# Shaping an antibody against a YolD-like protein

A glutamate on a loop marks this site, with a hydrophobic patch beside it and a helix bearing two consecutive tryptophans nearby. The target is a YolD-like family protein from Shouchella, possibly a single domain of it. The binder is an antibody Fv, with its heavy chain (HC) and light chain (LC) each numbered sequentially. All structures and binding effects here are computed, not measured, and may be mistaken.

Target sequence: GELDDDRWWKIGEIIMDALNHTLVVRLTYWQDGYYIDKDCHIYKVDELNKRIRIEYGPSDDSKREWIDTRVIYDVQLV

Starting design: VH: QVQLQQSGAELVRAGSSVKMSCKASGYSFKKNQMNWVKQRPGQGLEWIGYIRTYNLITSYNEKFKGKTTLTVDRSSSTAYMQLRSLTSEDAAVYFCARTNNPKNYLFVFVMDSWGQGTTLTVSS VL: DIQMTQTTSSLSASLGDRVTISCRASQDINYNLNWYQQKPDGTVKLLIYYASSLESGVPSRFSGSGSGTDYSLTISNLEHEDIATYFCQQSLGILWTFGGGTKLEIK

The two are predicted to dock like this:
């Protein structure tokens, strides 16, 4: 259903922990018909626009991407 | 309904330590953070820090990092705050308060339930 | 650290009045501002979150507004039960801080 309430509160809290403490997370999200797993840092959260900015890849070629919070399935500290 | 029941008033000698408790009921204890807040007589509220009950991550106000230790016992749904090396400056009422996310917000955090407070008196 | 300033430490008003309590942050907090009420017996409850959203069970005569660094709490049609101290609190970032509080008395 609502990705059940237990998952939803966990997603918000873990993302903020990762943002505030510069932690790596494994983010699972829906994109173009597939679930994607990505190890990343949380660079920015944007509550007004319902999105987060993630940063991933090697330190000398890092990439940043906006992810709509509505497609996030899971987040775990790595 | 959510309830946070705090331990009773404490009278403790300067220089010693005290550990107070906050027992939670009416919600899944593992879901939320537990905050602690200090209020000296006739003064305002001062955030001490929180402990996240799921992964035990703590966040402390810098003023309290040498003074306080926050812990939890998940099996009894109880949060604890220990204060060490007590001085008269530590005499205050201490509240616990849980963090929650309001409906339809993912990154908005509020202290939506507060304990009744524990009064600490420090004797010389 | 983000400092929260409530320049009015106490105010006195009459039943039925409209009062406004101000709160200023030392930097932009992007609506991450909550208001709490502490009754004379010491009990604390949440009134307003995310600058303007009303907590469930709180009377609609309470409202919040503001953006950036400047926020306010308005109480319309003041009632005796509104005797309390009101605190703003920012929740941006790691360290949460409260304003100094504004004590409301009914004359």
């Amino acid at each position: 259903g609502e990705l059940d309430d237990d998952r939803w509160w966990k997603i918000g809290e873990i993302i903020m922990d990762a943002l505030n403490h510069t932690l790596v997370v494994r983010l699972t999200y829906w994109q173009d018909g597939y679930y994607i797993d990505k190890d990343c840092h949380i660079y920015k959260v944007d509550e007004l626009n319902k999105r987060i900015r993630i940063e991933y890849g090697p330190s000398d070629d890092s990439k940043r991407e906006w992810i709509d919070t509505r497609v996030i399935y899971d987040v775990q500290l790595v | 309904q959510v309830q946070l029941q705090q331990s009773g008033a404490e009278l403790v000698r300067a220089g010693s330590s005290v550990k107070m408790s906050c027992k939670a009921s009416g919600y899944s204890f593992k879901k939320n953070q537990m905050n602690w807040v200090k209020q000296r007589p006739g003064q305002g509220l001062e955030w001490i820090g929180y402990i996240r009950t799921y992964n035990l991550i703590t966040s402390y106000n810098e003023k309290f990092k040498g003074k306080t230790t926050l812990t939890v016992d998940r099996s009894s749904s109880t949060a604890y705050m220990q204060l060490r090396s007590l001085t008269s400056e530590d005499a205050a009422v201490y509240f616990c308060a849980r963090t929650n996310n309001p409906k339809n917000y993912l990154f908005v955090f509020v202290m939506d339930s507060w304990g009744q407070g524990t009064t600490l008196t420090v004797s010389s | 650290d983000i400092q929260m300033t409530q320049t009015t430490s106490s105010l006195s008003a009459s039943l039925g009045d409209r009062v406004t309590i101000s709160c200023r942050a030392s930097q932009d907090i992007n609506y991450n501002l909550n208001w709490y009420q502490q009754k004379p017996d010491g009990t604390v409850k949440l009134l307003i979150y995310y600058a303007s959203s009303l907590e469930s069970g709180v009377p609609s005569r309470f409202s919040g507004s503001g953006s950036g660094t400047d926020y306010s709490l308005t109480i319309s049609n003041l009632e005796h039960e509104d005797i309390a101290t009101y605190f703003c609190q920012q929740s941006l970032g790691i360290l949460w801080t409260f304003g100094g509080g504004t004590k409301l008395e009914i004359k």

At the outset, HC CDR-H3 lies against target E47 and the adjoining patch, while HC R52 forms salt bridges with target E13 and D17. Each round is compared with the working design, the best so far.

## Round 1: HC N55->D and HC Y105->G

Do these swaps push predicted affinity up or down?

Result: Down, sharply. HC N55 in CDR-H2 grazes target D17 and L77, and HC Y105 in CDR-H3 rests against target E47. The variant has no reliable modelled pose. An acid near D17 may be repelled, and glycine removes a ring and loosens the loop, but the two effects cannot be separated.

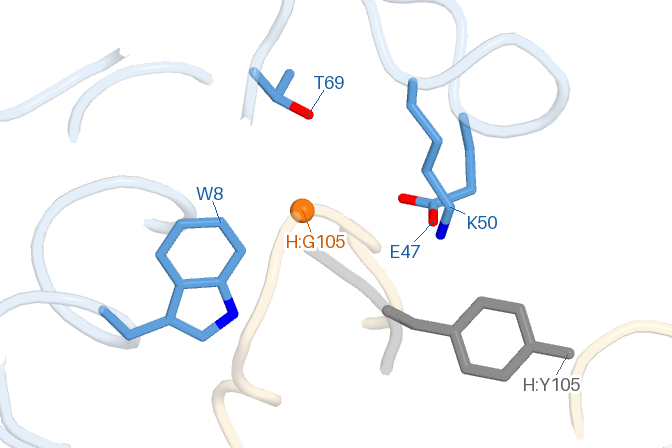
HC Y105->G laid onto the earlier pose near target W8, E47, K50 and T69, with the old side chain gray, the new one orange and target residues blue. Dashes in these pictures mark polar contacts in a single prediction; a bond that most other predictions lack is treated as absent in the text.

## Round 2: HC N101->I and LC G93->F

Judge this variant: does predicted binding drop?

Result: Yes, it drops. HC I101 in CDR-H3 presses on target W9, which the asparagine only brushed, while LC position 93 in CDR-L3 still only skims target N20. HC Y54 gains a hydrogen bond to target E13, but LC Y31 and Y50 both lose target L48. That loss may outweigh the gains, though neither swap can be singled out.

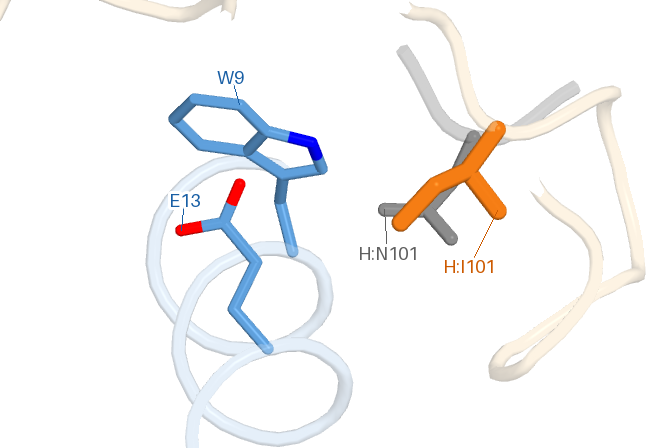
HC N101->I with target W9 and E13.

## Round 3: HC K31->F

In what direction, if any, would this swap move modelled binding?

Result: Downward. HC K31 in CDR-H1 lies against target W9, and phenylalanine keeps that contact while adding target D6. More contact is not necessarily better: a positive charge probably suits this acidic end of the helix more than a nonpolar ring does.

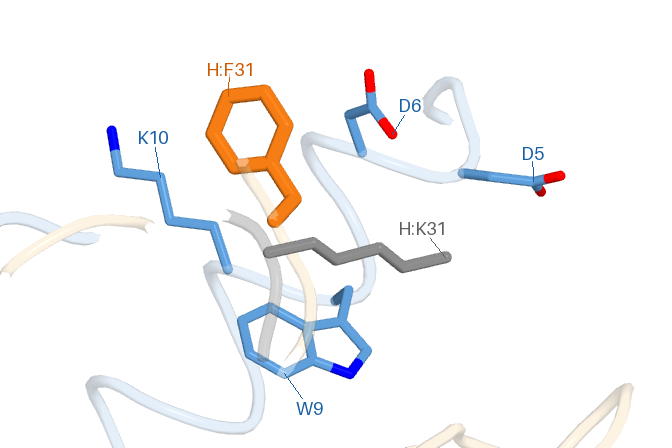
HC K31->F with target D5, D6, W9 and K10.

## Round 4: HC L106->P

Would you expect proline here to raise or lower affinity?

Result: The prediction is far lower. HC L106 in CDR-H3 nestles against target W8, I11, G12 and T69, and its backbone hydrogen-bonds to target E47. With proline, the complex cannot be modelled with confidence. Proline lacks an amide hydrogen and restricts the backbone, so it may disrupt both that bond and the loop's shape.

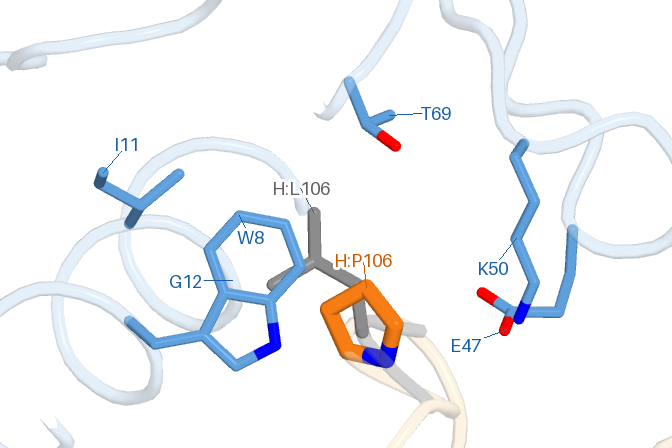
HC L106->P with target W8, I11, G12, E47, K50 and T69.

## Round 5: HC F107->D

Does computed binding fall with this swap?

Result: Yes, steeply. HC F107 in CDR-H3 fills a pocket lined by target G12, I15, M16, V45, E47, I52 and T69, and bonds to E47 through its backbone. The aspartate variant finds no dependable pose. A small acid would leave this largely hydrophobic pocket underfilled and put negative charge beside E47.

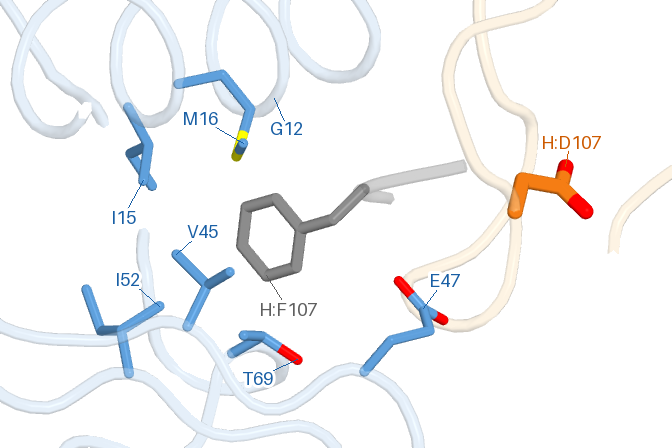
HC F107->D laid onto the earlier pose, with target G12, I15, M16, V45, E47, I52 and T69.

## Round 6: HC L106->I and LC I94->F

Which way, if at all, does this pair move predicted binding?

Result: Upward. HC I106 keeps target W8, T69 and the backbone bond to E47, while giving up I11 and G12. In CDR-L3, LC F94 lies against target E13 and M16, whereas the isoleucine met N20. HC Q33 and Y54 gain hydrogen bonds to target E13, and HC K31 loses its packing with target W9.

An aromatic ring suits methionine, and a beta-branched residue may steady CDR-H3, but this round cannot divide the credit. Both swaps enter the working design.

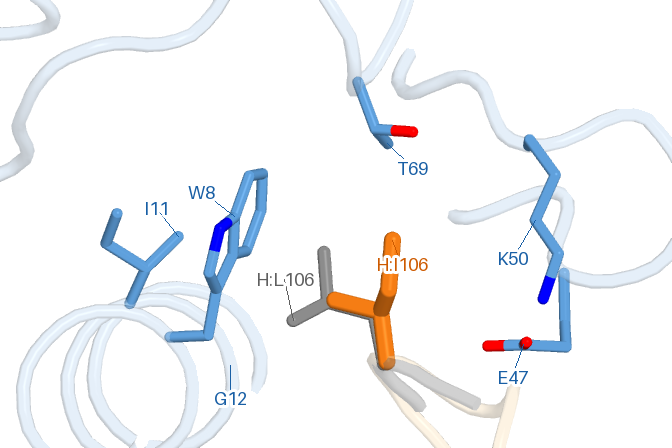
HC L106->I with target W8, I11, G12, E47, K50 and T69.

## Round 7: HC T99->V

What is your view: does predicted affinity go up or down?

Result: Down. HC T99, at the base of CDR-H3, lightly touches target W9, while valine makes no lasting target contact. HC Y54 gains W9, but HC K31 loses a backbone bond to it, HC F109 loses its packing there, and HC Q33 lets go of target E13. The two side chains are similar in size, so the hydroxyl may help organize the neighbouring loops.

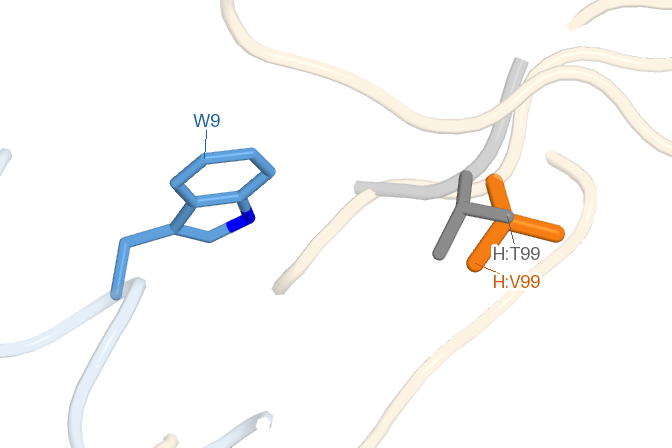
HC T99->V with target W9.

## Round 8: HC I106->D

Judge the aspartate variant: is binding expected to drop?

Result: Yes, and by a wide margin. Isoleucine's packing with target W8 and T69 and its backbone bond to E47 disappear. Aspartate bonds to W8 through the backbone and sits against E47, placing like charges together, a likely penalty. HC Y105 also shifts from target E47 to W8 and R70, suggesting a displaced loop.

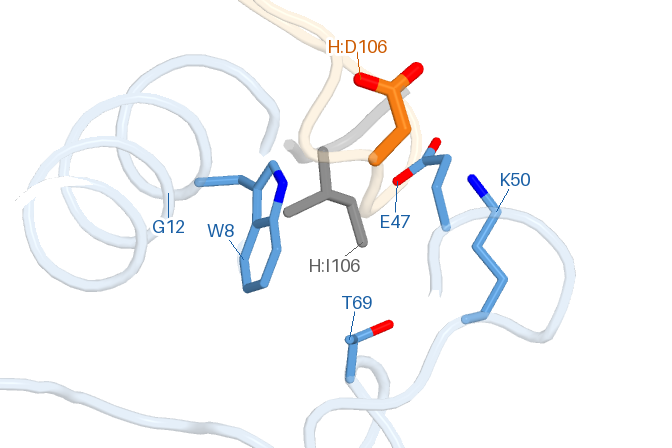
HC I106->D with target W8, G12, E47, K50 and T69.

## Round 9: HC I106->R and HC V108->K

Where, if anywhere, would these swaps take modelled binding?

Result: Far downward. HC I106 contacts target W8 and T69, and HC V108 leans on target E47. The variant yields no trustworthy pose. Positive charges look attractive near a glutamate, but these long side chains may not fit where compact nonpolar ones sit. Either swap could be responsible.

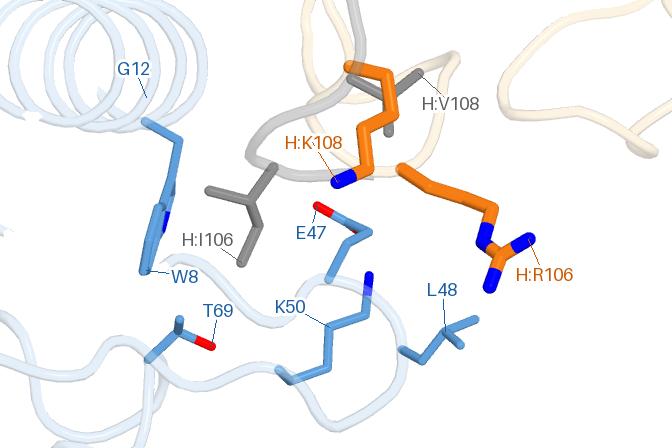
HC I106->R and HC V108->K laid onto the earlier pose, with target W8, G12, E47, L48, K50 and T69.

## Round 10: LC Y50->R

Does arginine here push computed affinity up or down?

Result: Down, heavily. LC Y50 in CDR-L2 covers target E47 and L48, whereas arginine holds no stable contact with the target. No salt bridge to E47 appears, so this loop seems to suit a broad aromatic surface better than a flexible charge.

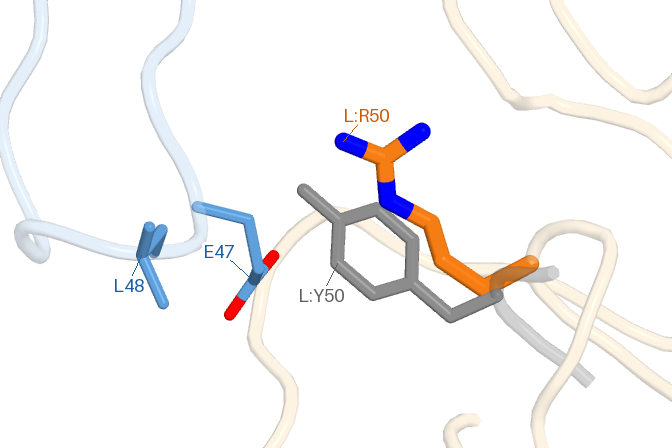
LC Y50->R with target E47 and L48.

## Round 11: HC N104->D

Does predicted binding suffer from this swap?

Result: Yes, severely. Both residues at this CDR-H3 position make a backbone hydrogen bond to target K50. Elsewhere, HC Y54 loses target K10 and LC Y50 loses target L48. Extra negative charge may be unwelcome on an acidic target, but the local contacts do not explain so large a fall.

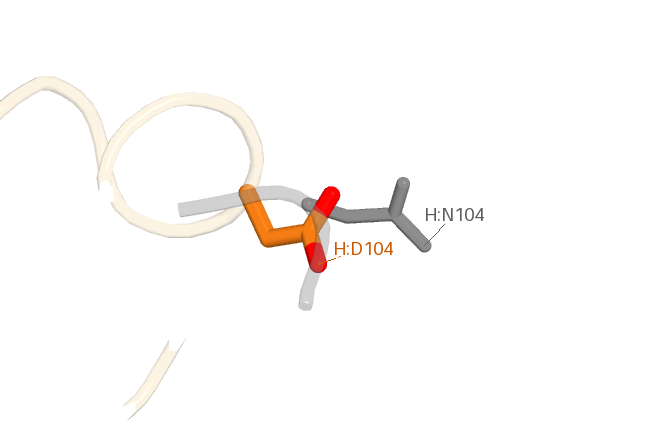
HC N104->D, with no target residue close enough to be drawn.

## Round 12: HC N101->R

In what direction, if any, is binding expected to move?

Result: Upward. HC N101 rests on target W9 in the working design. Arginine lies along both W8 and W9, forms a salt bridge with target D5 and hydrogen-bonds to its backbone. Its length and charge seem well matched to tryptophans with an acid just beyond them.

LC Y50 gains a bond to the backbone of target L48, and LC L92 reaches target L19. HC K31, Q33 and Y54 lose contacts with target W9, E13 and K10, respectively. The swap is carried forward.

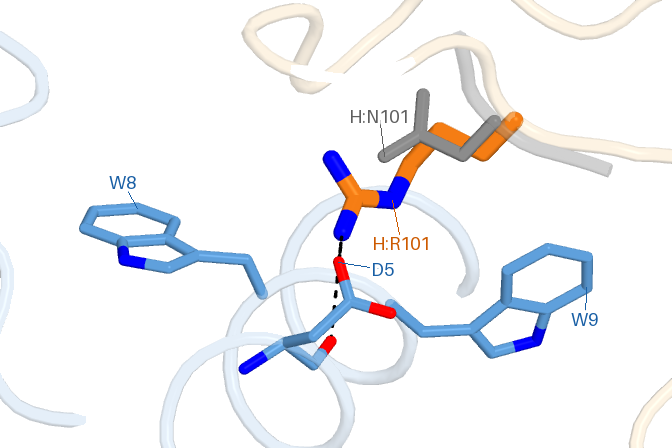
HC N101->R with target D5, W8 and W9.

## Round 13: HC R101->L and HC I106->Q

Would you call predicted affinity up or down for this pair?

Result: Far down. HC R101 engages target D5 and both tryptophans, and HC I106 meets target W8 and T69; the variant cannot be placed reliably. Leucine cannot make the salt bridge, and glutamine brings a polar group to a packing position. Either or both may matter.

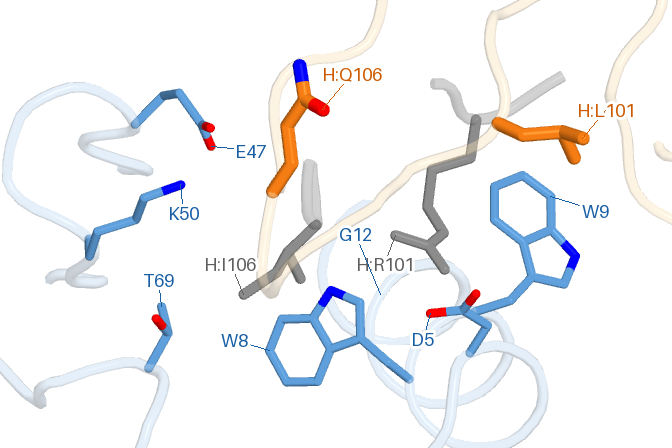
HC I106->Q and HC R101->L with target D5, W8, W9, G12, E47, K50 and T69.

## Round 14: HC F107->W and LC N30->R

Judge these swaps: does modelled binding drop?

Result: Yes, greatly. HC F107 occupies the hydrophobic pocket, and LC N30 in CDR-L1 hydrogen-bonds to the backbone of target V45. No convincing pose emerges for the variant. Tryptophan may overfill the pocket, or arginine may spoil the short polar contact; this pairing cannot tell us which.

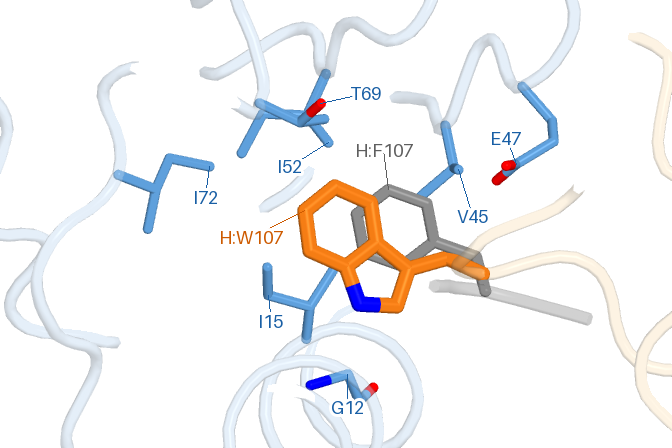
HC F107->W with target G12, I15, V45, E47, I52, T69 and I72.

## Round 15: HC Y50->Q

Which way, if either, does this swap shift computed binding?

Result: Upward. HC Y50 in CDR-H2 only grazes target D17, and glutamine has no persistent target contact, so the benefit looks indirect. HC Q33 regains its hydrogen bond to target E13, and LC L92 and F94 gain backbone bonds to target N20, although HC F109 loses target M16. Removing the ring may let CDR-L3 settle against the helix. The working design takes this swap.

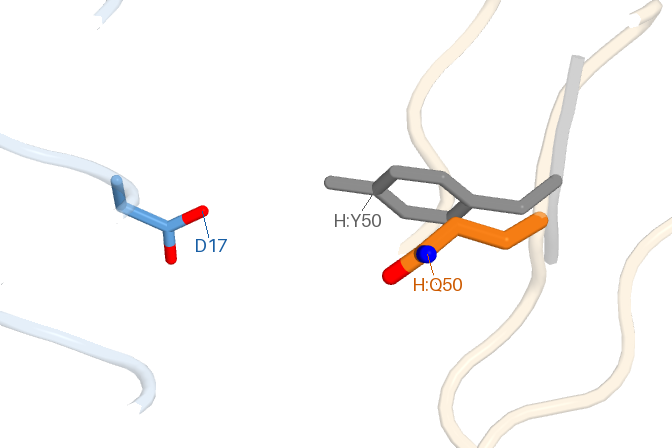
HC Y50->Q with target D17.

## Round 16: HC I106->L

Does restoring leucine send predicted affinity up or down?

Result: Down, by a lot. Leucine keeps target W8, T69 and the backbone bond to E47, and adds contact with K50 and a backbone bond to W8. These contacts do not explain the loss. Isoleucine's branching may hold the loop in a better shape. The reversal suggests that it contributed in round 6, though the surrounding design has since changed.

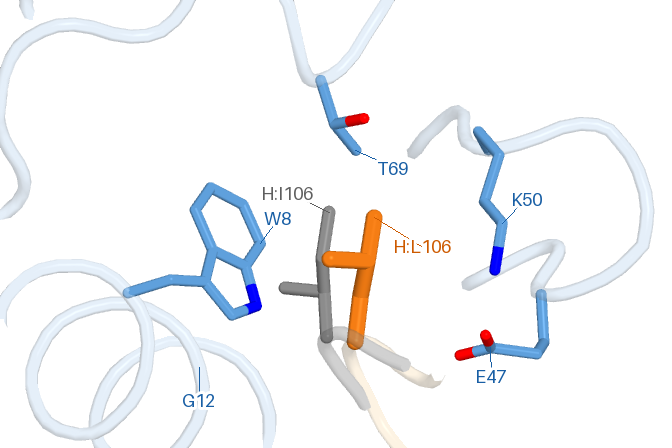
HC I106->L with target W8, G12, E47, K50 and T69.

## The overall best design

The design from round 15 comes out best, carrying HC Y50->Q, HC N101->R, HC L106->I and LC I94->F. It is predicted to bind far better than the start, with a confidently modelled interface.

Final design: VH: QVQLQQSGAELVRAGSSVKMSCKASGYSFKKNQMNWVKQRPGQGLEWIGQIRTYNLITSYNEKFKGKTTLTVDRSSSTAYMQLRSLTSEDAAVYFCARTNRPKNYIFVFVMDSWGQGTTLTVSS VL: DIQMTQTTSSLSASLGDRVTISCRASQDINYNLNWYQQKPDGTVKLLIYYASSLESGVPSRFSGSGSGTDYSLTISNLEHEDIATYFCQQSLGFLWTFGGGTKLEIK

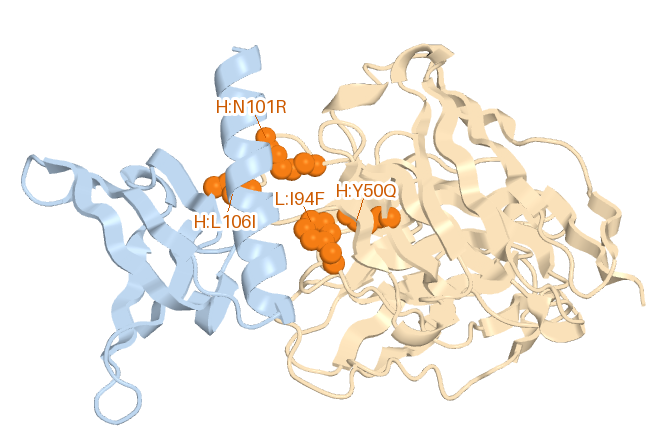
The whole final complex, with the target pale blue, the binder pale orange and the side chains that differ from the start as orange spheres.

## What this target wants

The predictions favor an interface centred on CDR-H3. HC F107 fills the pocket around target I15, M16, V45 and I52, with isoleucine preferred at HC 106, and both backbones bond to target E47. HC Y105, HC V108 and LC Y50 surround that glutamate with aromatic and nonpolar surface.

Along the helix, they favor positive side chains facing acids: HC R101 at target D5 and the tryptophans, HC K31 at target D6, and HC R52 at target E13 and D17. HC Q33 and Y54 add hydrogen bonds to E13. The preferred design also has threonine at HC 99, glutamine at HC 50 and phenylalanine at LC 94 against target M16, though that last swap is never tested alone.

The predictions argue against acids at HC 104, 106 and 107, proline at HC 106, and arginine at LC 50. Even near-identical side chains can fare differently, as at HC 99 and 106, and added contacts alone are a poor guide to predicted binding.